# Nanobody replacements at the surface of a Kandleria vitulina protein

The target was the Asn/Gln amidotransferase domain-containing protein from Kandleria vitulina.

Target sequence: MVQQLITKVQKDPKLLDQLTAHPTKTIEQLIGVDLPDEQVDEVIKKVLANVSTDKIGDVLGGLFKK

Starting nanobody, numbered sequentially along the chain: EVQLAESGGGLVEPGGSLRLSCAASGRTFAIIGRGWGRQAPGKQRELVATIAINGETYYVDSVKGRFTISRDNAKNTVYLQMNSLKPEDTAVYYCNAIRLIKGDSYYISWGQGTQVTVSS

Computed backbone of the complex, before any changes:
Amino acid sequence: MVQQLITKVQKDPKLLDQLTAHPTKTIEQLIGVDLPDEQVDEVIKKVLANVSTDKIGDVLGGLFKK
Amino acid sequence: EVQLAESGGGLVEPGGSLRLSCAASGRTFAIIGRGWGRQAPGKQRELVATIAINGETYYVDSVKGRFTISRDNAKNTVYLQMNSLKPEDTAVYYCNAIRLIKGDSYYISWGQGTQVTVSS
Repeated sequence: MVQQLITKVQKDPKLLDQLTAHPTKTIEQLIGVDLPDEQVDEVIKKVLANVSTDKIGDVLGGLFKK
Repeated sequence: EVQLAESGGGLVEPGGSLRLSCAASGRTFAIIGRGWGRQAPGKQRELVATIAINGETYYVDSVKGRFTISRDNAKNTVYLQMNSLKPEDTAVYYCNAIRLIKGDSYYISWGQGTQVTVSS
């Protein structure tokens, strides 16, 4: 499940914006099941950790520079 | 929206240690970092430490080697272990959550703060 979502986001980067804007709806559309919000949030966090490493580093690293 | 609750502040002698905790509740999707900032009297708030969702850590130079950020994902809680405390570390410590928005935009949510006082 999470691995399939990671693969889909790698092929279509616009999907990441949909996941962050409309998490529950987007997960339901991608995998065909309606997950509780807690599970949706955990899935999205795992996807972000695997597909957004450069963006995470840029944002957080930039905050600690003077 | 996310709610943040700090605890663990107090009064400690120079060289002492404290451990701060910050529990989060509410929706956590798109939070890419959790961490701490501090504000000393008469100074601007500064970021102190952050742990990213991928496990990378960031520290302001003045605390490197003395402070350690960690997390317990099951409890939605981050910790700041503060060792070798100095009077200069005296401040209100605020936990934060850094939420990614569209593109490179971000938003920082702050807690209410916990006082840390280091005095001889």

All structures and binding outcomes here were predicted from computed models of the complex, and none was measured.

## The binder's contacts around target L60 and P23

Round 1 made the replacement A52→M in CDR2, where the alanine only grazed target I56 and L60. It was predicted to hurt binding. The variant could not be placed reliably on the target, so its contacts were unknown, but methionine may have needed more room than this spot offered.

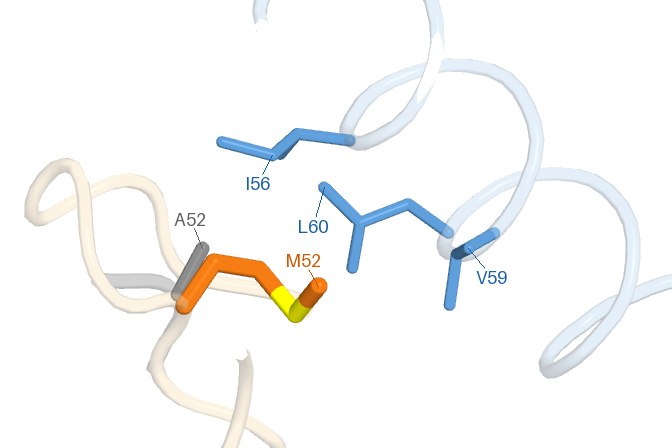
A52→M near target I56, V59 and L60, with the old side chain gray, the new one orange and target residues blue. These views use one predicted model apiece and draw its polar contacts as dashes; a bond that most other predictions lack is treated as absent in the text.

Round 2 tried F29→L/G103→N/Y106→L. F29 in CDR1 lay against target P23, D41 and I44; in CDR3, G103 made a backbone hydrogen bond to target K55, and Y106 covered target V59 and L63. The predicted interaction suffered. No convincing complex emerged, and the cost of losing two aromatic rings could not be separated from that of losing a flexible glycine.

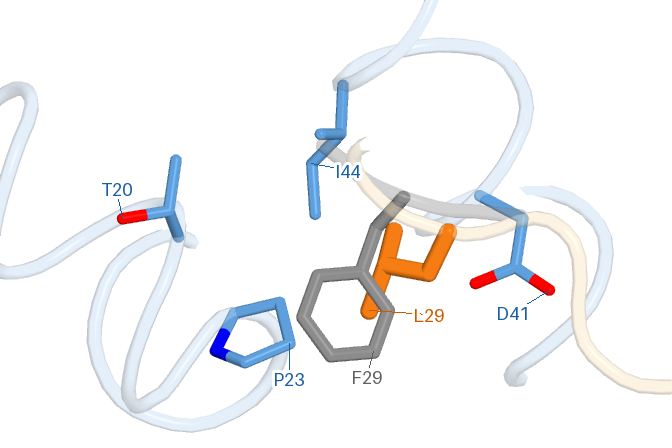
F29→L beside target T20, P23, D41 and I44.

Round 3 combined G33→E/Y58→I/I98→Q. G33 in CDR1 brushed target L60, I98 in CDR3 rested on it, and Y58 in CDR2 spanned target L60, G61 and F64. With these replacements, predicted affinity fell sharply. The binding mode was uncertain, but bringing a charge and an amide toward a leucine, while removing a ring nearby, plausibly spoiled a hydrophobic patch.

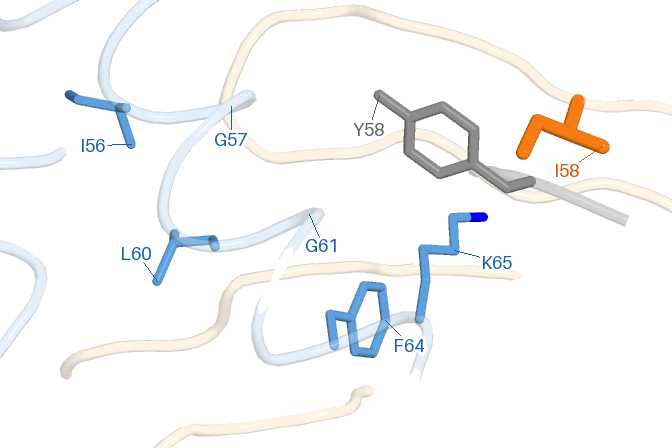
Y58→I near target L60, G61 and F64.

Round 4 paired T50→L/I98→E. T50 in CDR2 touched target L60 and F64, and I98 shared that leucine. There was reason to expect much weaker binding. The models settled on no trustworthy arrangement. A carboxylate would be costly to bury against leucine, though the larger residue at binder position 50 may also have contributed.

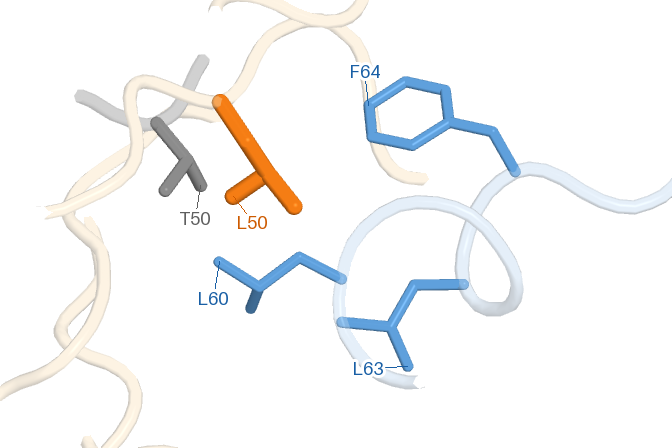
T50→L beside target L60, L63 and F64.

Round 5 tested F29→Y/T50→I/I98→H, revisiting the ring on target P23, D41 and I44 and two residues on target L60. The variant reduced predicted binding. Again there was no dependable structure to inspect. Histidine was another more polar substitute for I98, but its companions prevented assigning blame, and the starting sequence remained the best design so far.

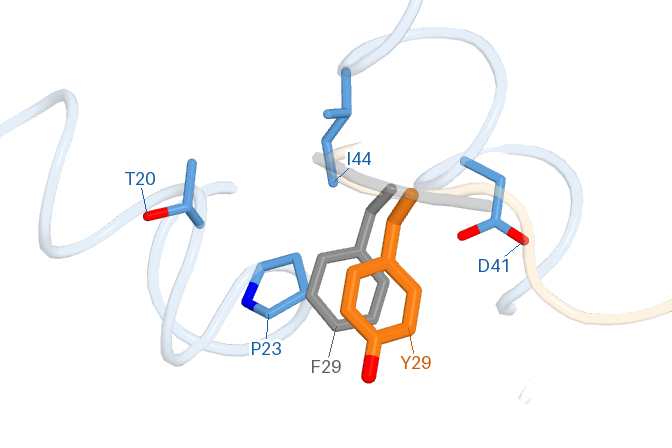
F29→Y near target P23, D41 and I44.

## The loops around target T20

Round 6 introduced A30→M/I53→V/D104→Y. A30 in CDR1 touched target T20, I53 in CDR2 met target L48 and A49, and D104 in CDR3 sat at the fringe of target K55 and V59. Against the best design so far, the variant was predicted to bind tighter, and all three replacements were carried forward.

M30 reached across target L19, T20, P23, I44 and L48, while V53 kept the isoleucine's partners. Y104 lay along target L16, T20 and K55 and hydrogen-bonded to D17. Binder N54, L100 and K102 picked up target A49, T20 and A21, respectively, although T50 left target L60 and L100 left target K55. The methionine and tyrosine probably helped by covering more nonpolar surface, but neither was tested alone.

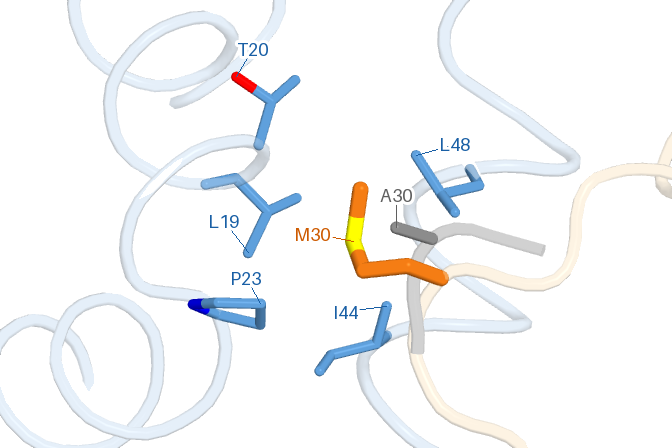
A30→M among target L19, T20, P23, I44 and L48.

Round 7 tried N54→D/Y59→N/L100→N. In CDR2, N54 touched target A49 and Y59 skimmed target F64; L100 in CDR3 lay on target T20 and I56. The combination seemed, in the predictions, to hurt binding badly. Its placement was unresolved, but each replacement put a more polar group near largely nonpolar surface, a likely mismatch.

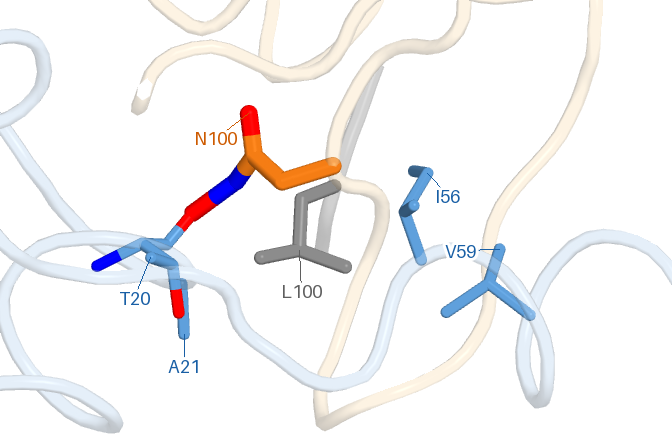
L100→N near target T20, A21, I56 and V59.

## CDR1 and target D37 to K45

Round 8 made R27→S/Y58→N. R27 in CDR1 formed salt bridges with target D37 and D41, and Y58 covered target L60, G61 and F64. The modeled interaction suffered. S27 made no lasting contact, N58 retained only target F64, and M30 and N54 also lost contacts. New ones, from binder V60 to target F64 and from the G103 backbone to target D17, apparently could not make up for the missing charge pairs and aromatic surface.

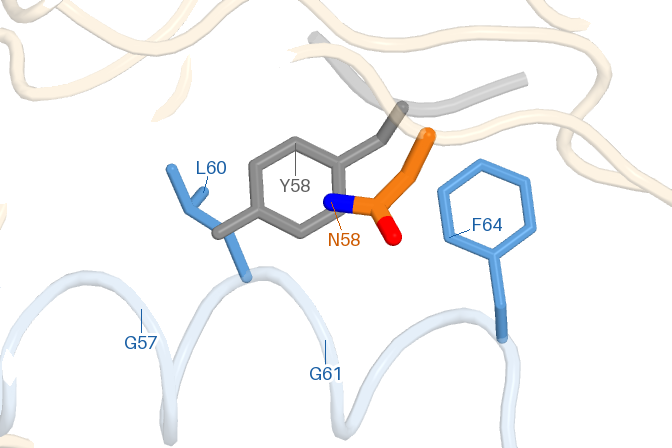
Y58→N beside target G57, L60, G61 and F64.

Round 9 paired F29→G/Y107→S. By now F29 leaned only on target P23, and Y107 in CDR3 had no stable target contact. With this pair, predicted affinity rose substantially, and both replacements were kept.

G29 itself only skirted target D41, I44, K45 and L48, and S107 stayed out of contact. The gains came elsewhere: R27 hydrogen-bonded to target T24, T28 hydrogen-bonded to target K45, and V53 also met that lysine. Removing the ring may have let CDR1 settle more favorably against the helix, although an indirect contribution from S107 could not be excluded.

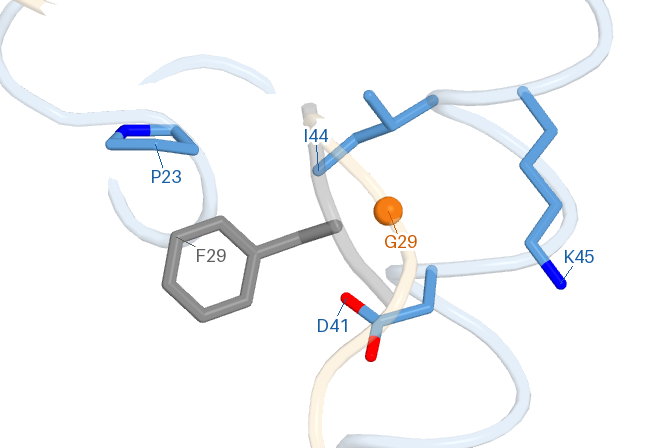
F29→G near target P23, D41, I44 and K45.

## CDR3 and its neighbors

Round 10 combined I32→L/I98→V/Y104→H. I32 in CDR1 contacted target I56, V59 and L60, and I98 met target L60 and L63. Y104 lay along target L16, D17, T20 and K55, hydrogen-bonding to D17. There was reason to expect far weaker binding.

The binder shifted. L32 kept only target V59, V98 only target L60, and H104 just a backbone hydrogen bond to target K55. T50 regained target L60, but M30 and K102 lost contacts. These looked like conservative replacements, so exact shape and reach probably mattered at one or more of the sites.

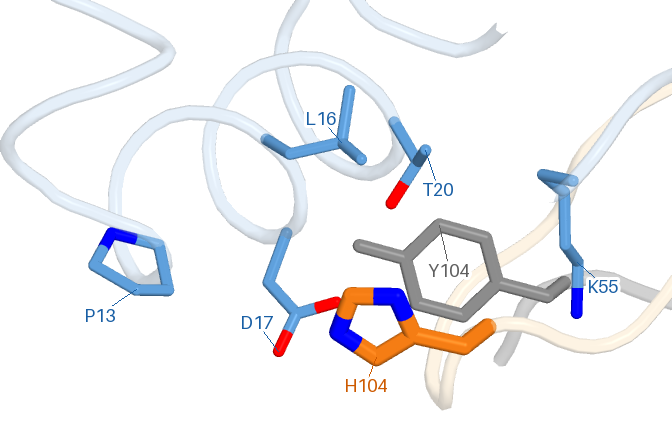
Y104→H near target L16, D17, T20 and K55.

Round 11 tested R27→M/Y104→N, replacing the arginine that engaged target T24, D37 and D41 and the tyrosine bonded to target D17. The variant greatly reduced predicted binding and gave no credible complex. Methionine cannot form salt bridges and asparagine lacks a broad ring, so two separate anchors may have weakened together.

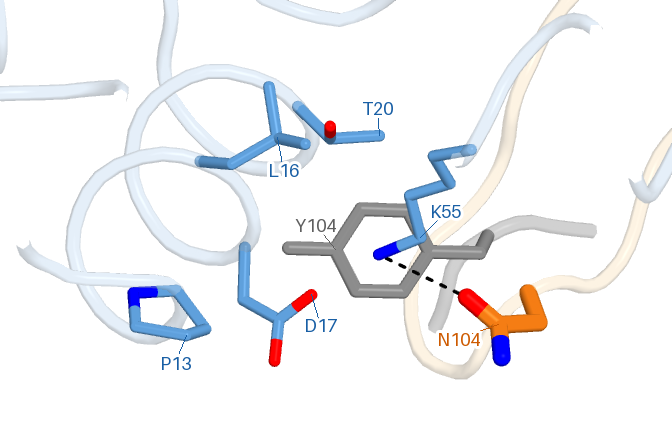
Y104→N near target L16, D17, T20 and K55.

Round 12 made the single replacement I98→D, where isoleucine rested on target L60 and L63. Against the best design so far, it was predicted to bind much more weakly. D98 kept only target L63. Binder A52 gained target L60, but V53 lost target K45, and hydrogen bonds from K102 to target T20 and from Y104 to target D17 disappeared. A short, charged side chain probably suited these leucines poorly, which fitted the earlier, confounded results with glutamine, glutamate, histidine and the smaller valine.

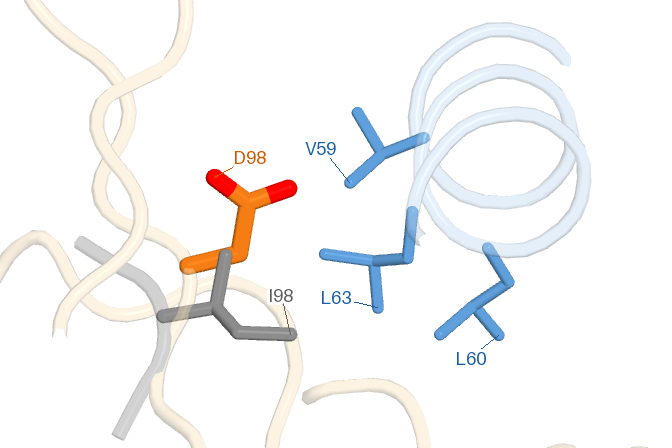
I98→D beside target V59, L60 and L63.

Round 13 tried G29→F/K102→P/Y104→F. G29 lay lightly against the target helix around I44, K102 touched target A21 and shared a backbone hydrogen bond with target T20, and Y104 bonded to target D17. The set seemed to hurt predicted binding severely.

F29 met target P23 and D41, while T28 and V53 lost target K45 and M30 lost target I44. P102 touched target T20 and A21 without the hydrogen bond, and F104 retained only target L16 and K55. Proline has no backbone NH and phenylalanine no hydroxyl, so lost polar bonds may have compounded a displaced CDR1.

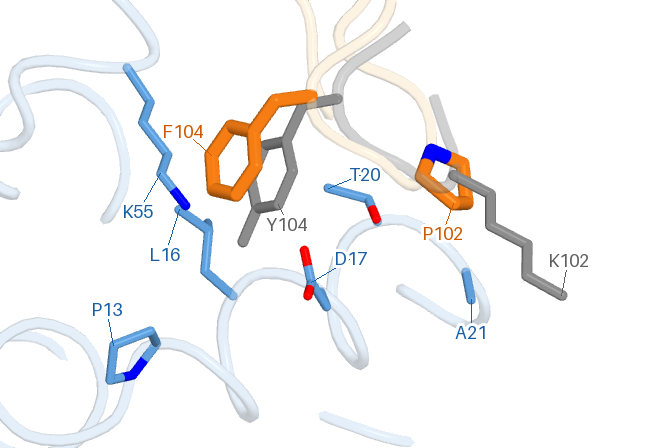
Y104→F and K102→P near target L16, D17, T20, A21 and K55.

Round 14 changed only S105→G, at a CDR3 residue with no persistent target contact. The predicted interaction benefited, and the glycine was carried forward. G105 made no lasting contact either, but its neighbors rearranged: K102 met target D17, the G103 backbone hydrogen-bonded to it, and Y104 hydrogen-bonded to target S52. Meanwhile I32 lost target V59, I98 lost target L63, and K102 gave up its bond to target T20. Glycine's backbone freedom may have allowed a better loop shape, though the exchange of contacts alone did not explain the gain.

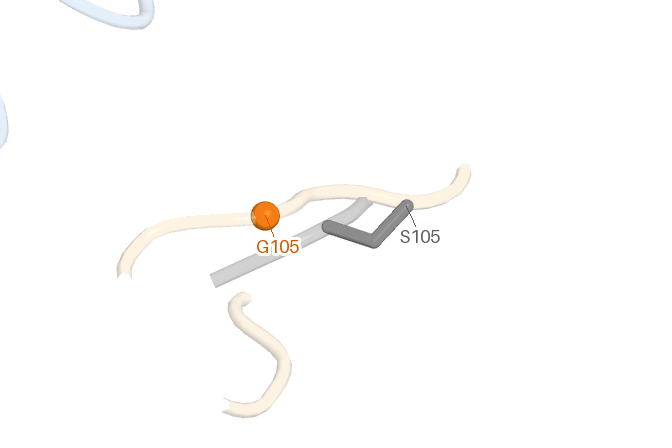
S105→G, with no target residue close enough to be drawn.

## Binder position 29 and its surroundings

Round 15 combined G29→A/I32→Y/N54→V. G29 grazed target D41, I44, K45 and L48, I32 touched target I56 and L60, and N54 touched target A49. With these replacements, predicted affinity dropped steeply. A29 pressed on target D41 and I44, Y32 and V54 kept their predecessors' partners, and V53 lost target K45. Such modest changes did not explain so large a loss, though added bulk in CDR1 was a candidate.

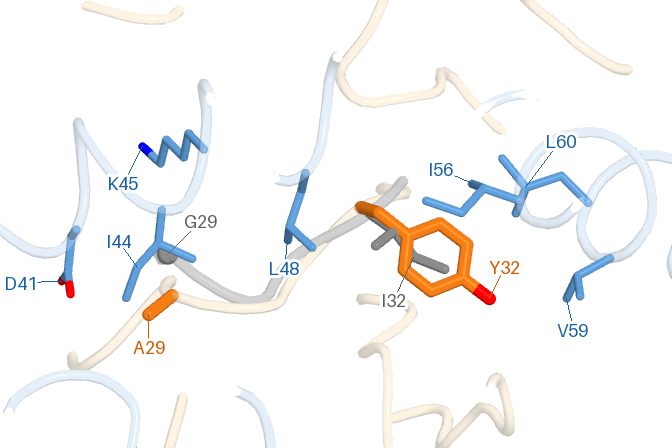
I32→Y and G29→A near target D41, I44, I56 and L60.

Round 16 paired G29→F/R99→H, changing the same glycine and a CDR3 arginine at the margin of target T20 and P23. There was reason to expect much weaker binding. F29 contacted target P23 and I44, H99 made no stable contact, and T28 and V53 again lost target K45. That repetition suggested the ring cost its neighbors more than it contributed, although H99 might have shared responsibility.

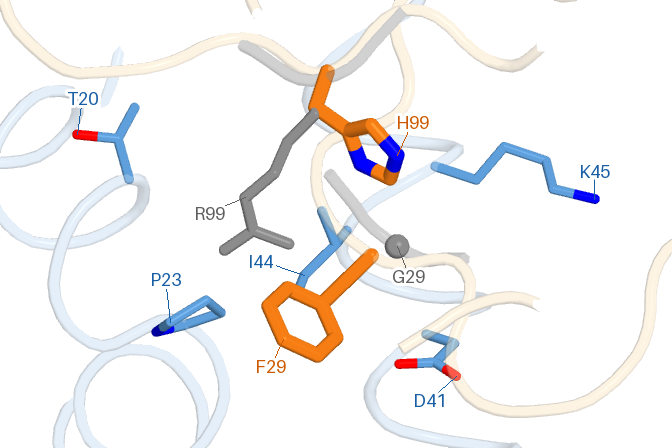
G29→F and R99→H near target T20, P23, D41, I44 and K45.

Round 17 tested G26→L/G29→P/L100→I. Both CDR1 glycines lightly touched the target around D41, and L100 rested on target T20. The variant strongly reduced predicted binding. L26 had no steady partner, P29 met target P23, and I100 only brushed target T20 and L48. T28 lost its hydrogen bonds to target D41 and K45, and framework N76 lost its own to K45. A stiffer CDR1 may have been unable to maintain that network.

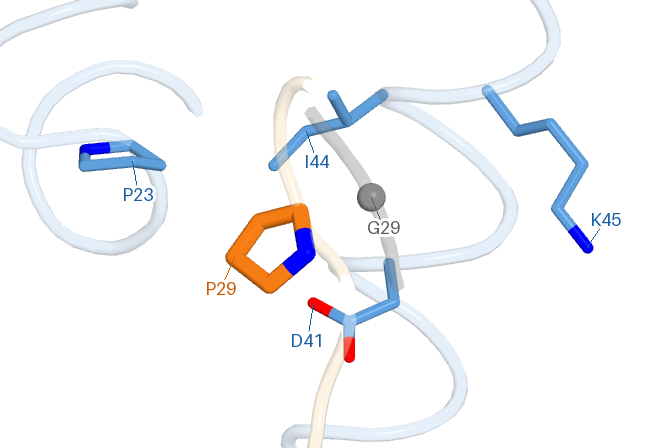
G29→P near target P23, D41, I44 and K45.

## What the target wants from a binder

The best design overall came from round 14 and carried F29→G/A30→M/I53→V/D104→Y/S105→G/Y107→S. It was predicted to bind far better than the starting nanobody, with a confidently modeled interface.

Final sequence: EVQLAESGGGLVEPGGSLRLSCAASGRTGMIIGRGWGRQAPGKQRELVATIAVNGETYYVDSVKGRFTISRDNAKNTVYLQMNSLKPEDTAVYYCNAIRLIKGYGYSISWGQGTQVTVSS

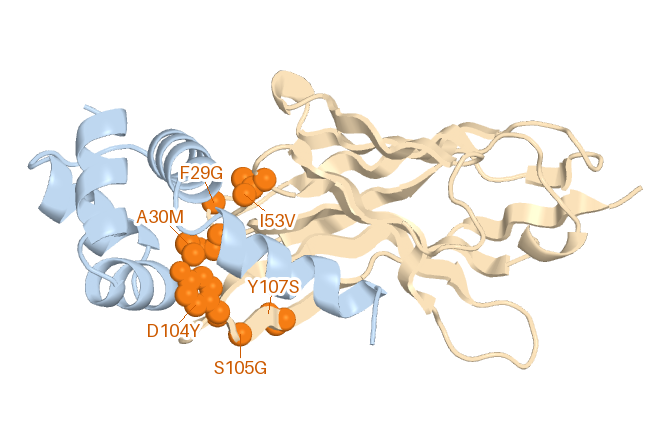
The final complex, with the target pale blue, the binder pale orange and side chains that differ from the start as orange spheres.

The predictions favor hydrophobic cover for target I56 through F64, supplied by binder I32, L47, Y58, I98 and Y106, with T50 alongside. They also favor a long nonpolar side chain like M30 between target L19 and L48, flanked by V53 on target L48 and A49 and by L100 on target T20.

Around those patches, the favored pattern is arginine at binder position 27 for target D37 and D41, hydrogen bonds from T28 and N76 to target K45, and tyrosine at 104, offering both a ring for target L16 and K55 and a hydroxyl for polar partners. Glycines at binder positions 29 and 105 appear to help their neighbors fit.

The predictions argue most directly against aspartate at binder position 98 and methionine at 52. Less certainly, because those replacements came in groups, they discourage other polar groups near target L60, any side chain at binder position 29, and giving up R27, Y58 or Y104.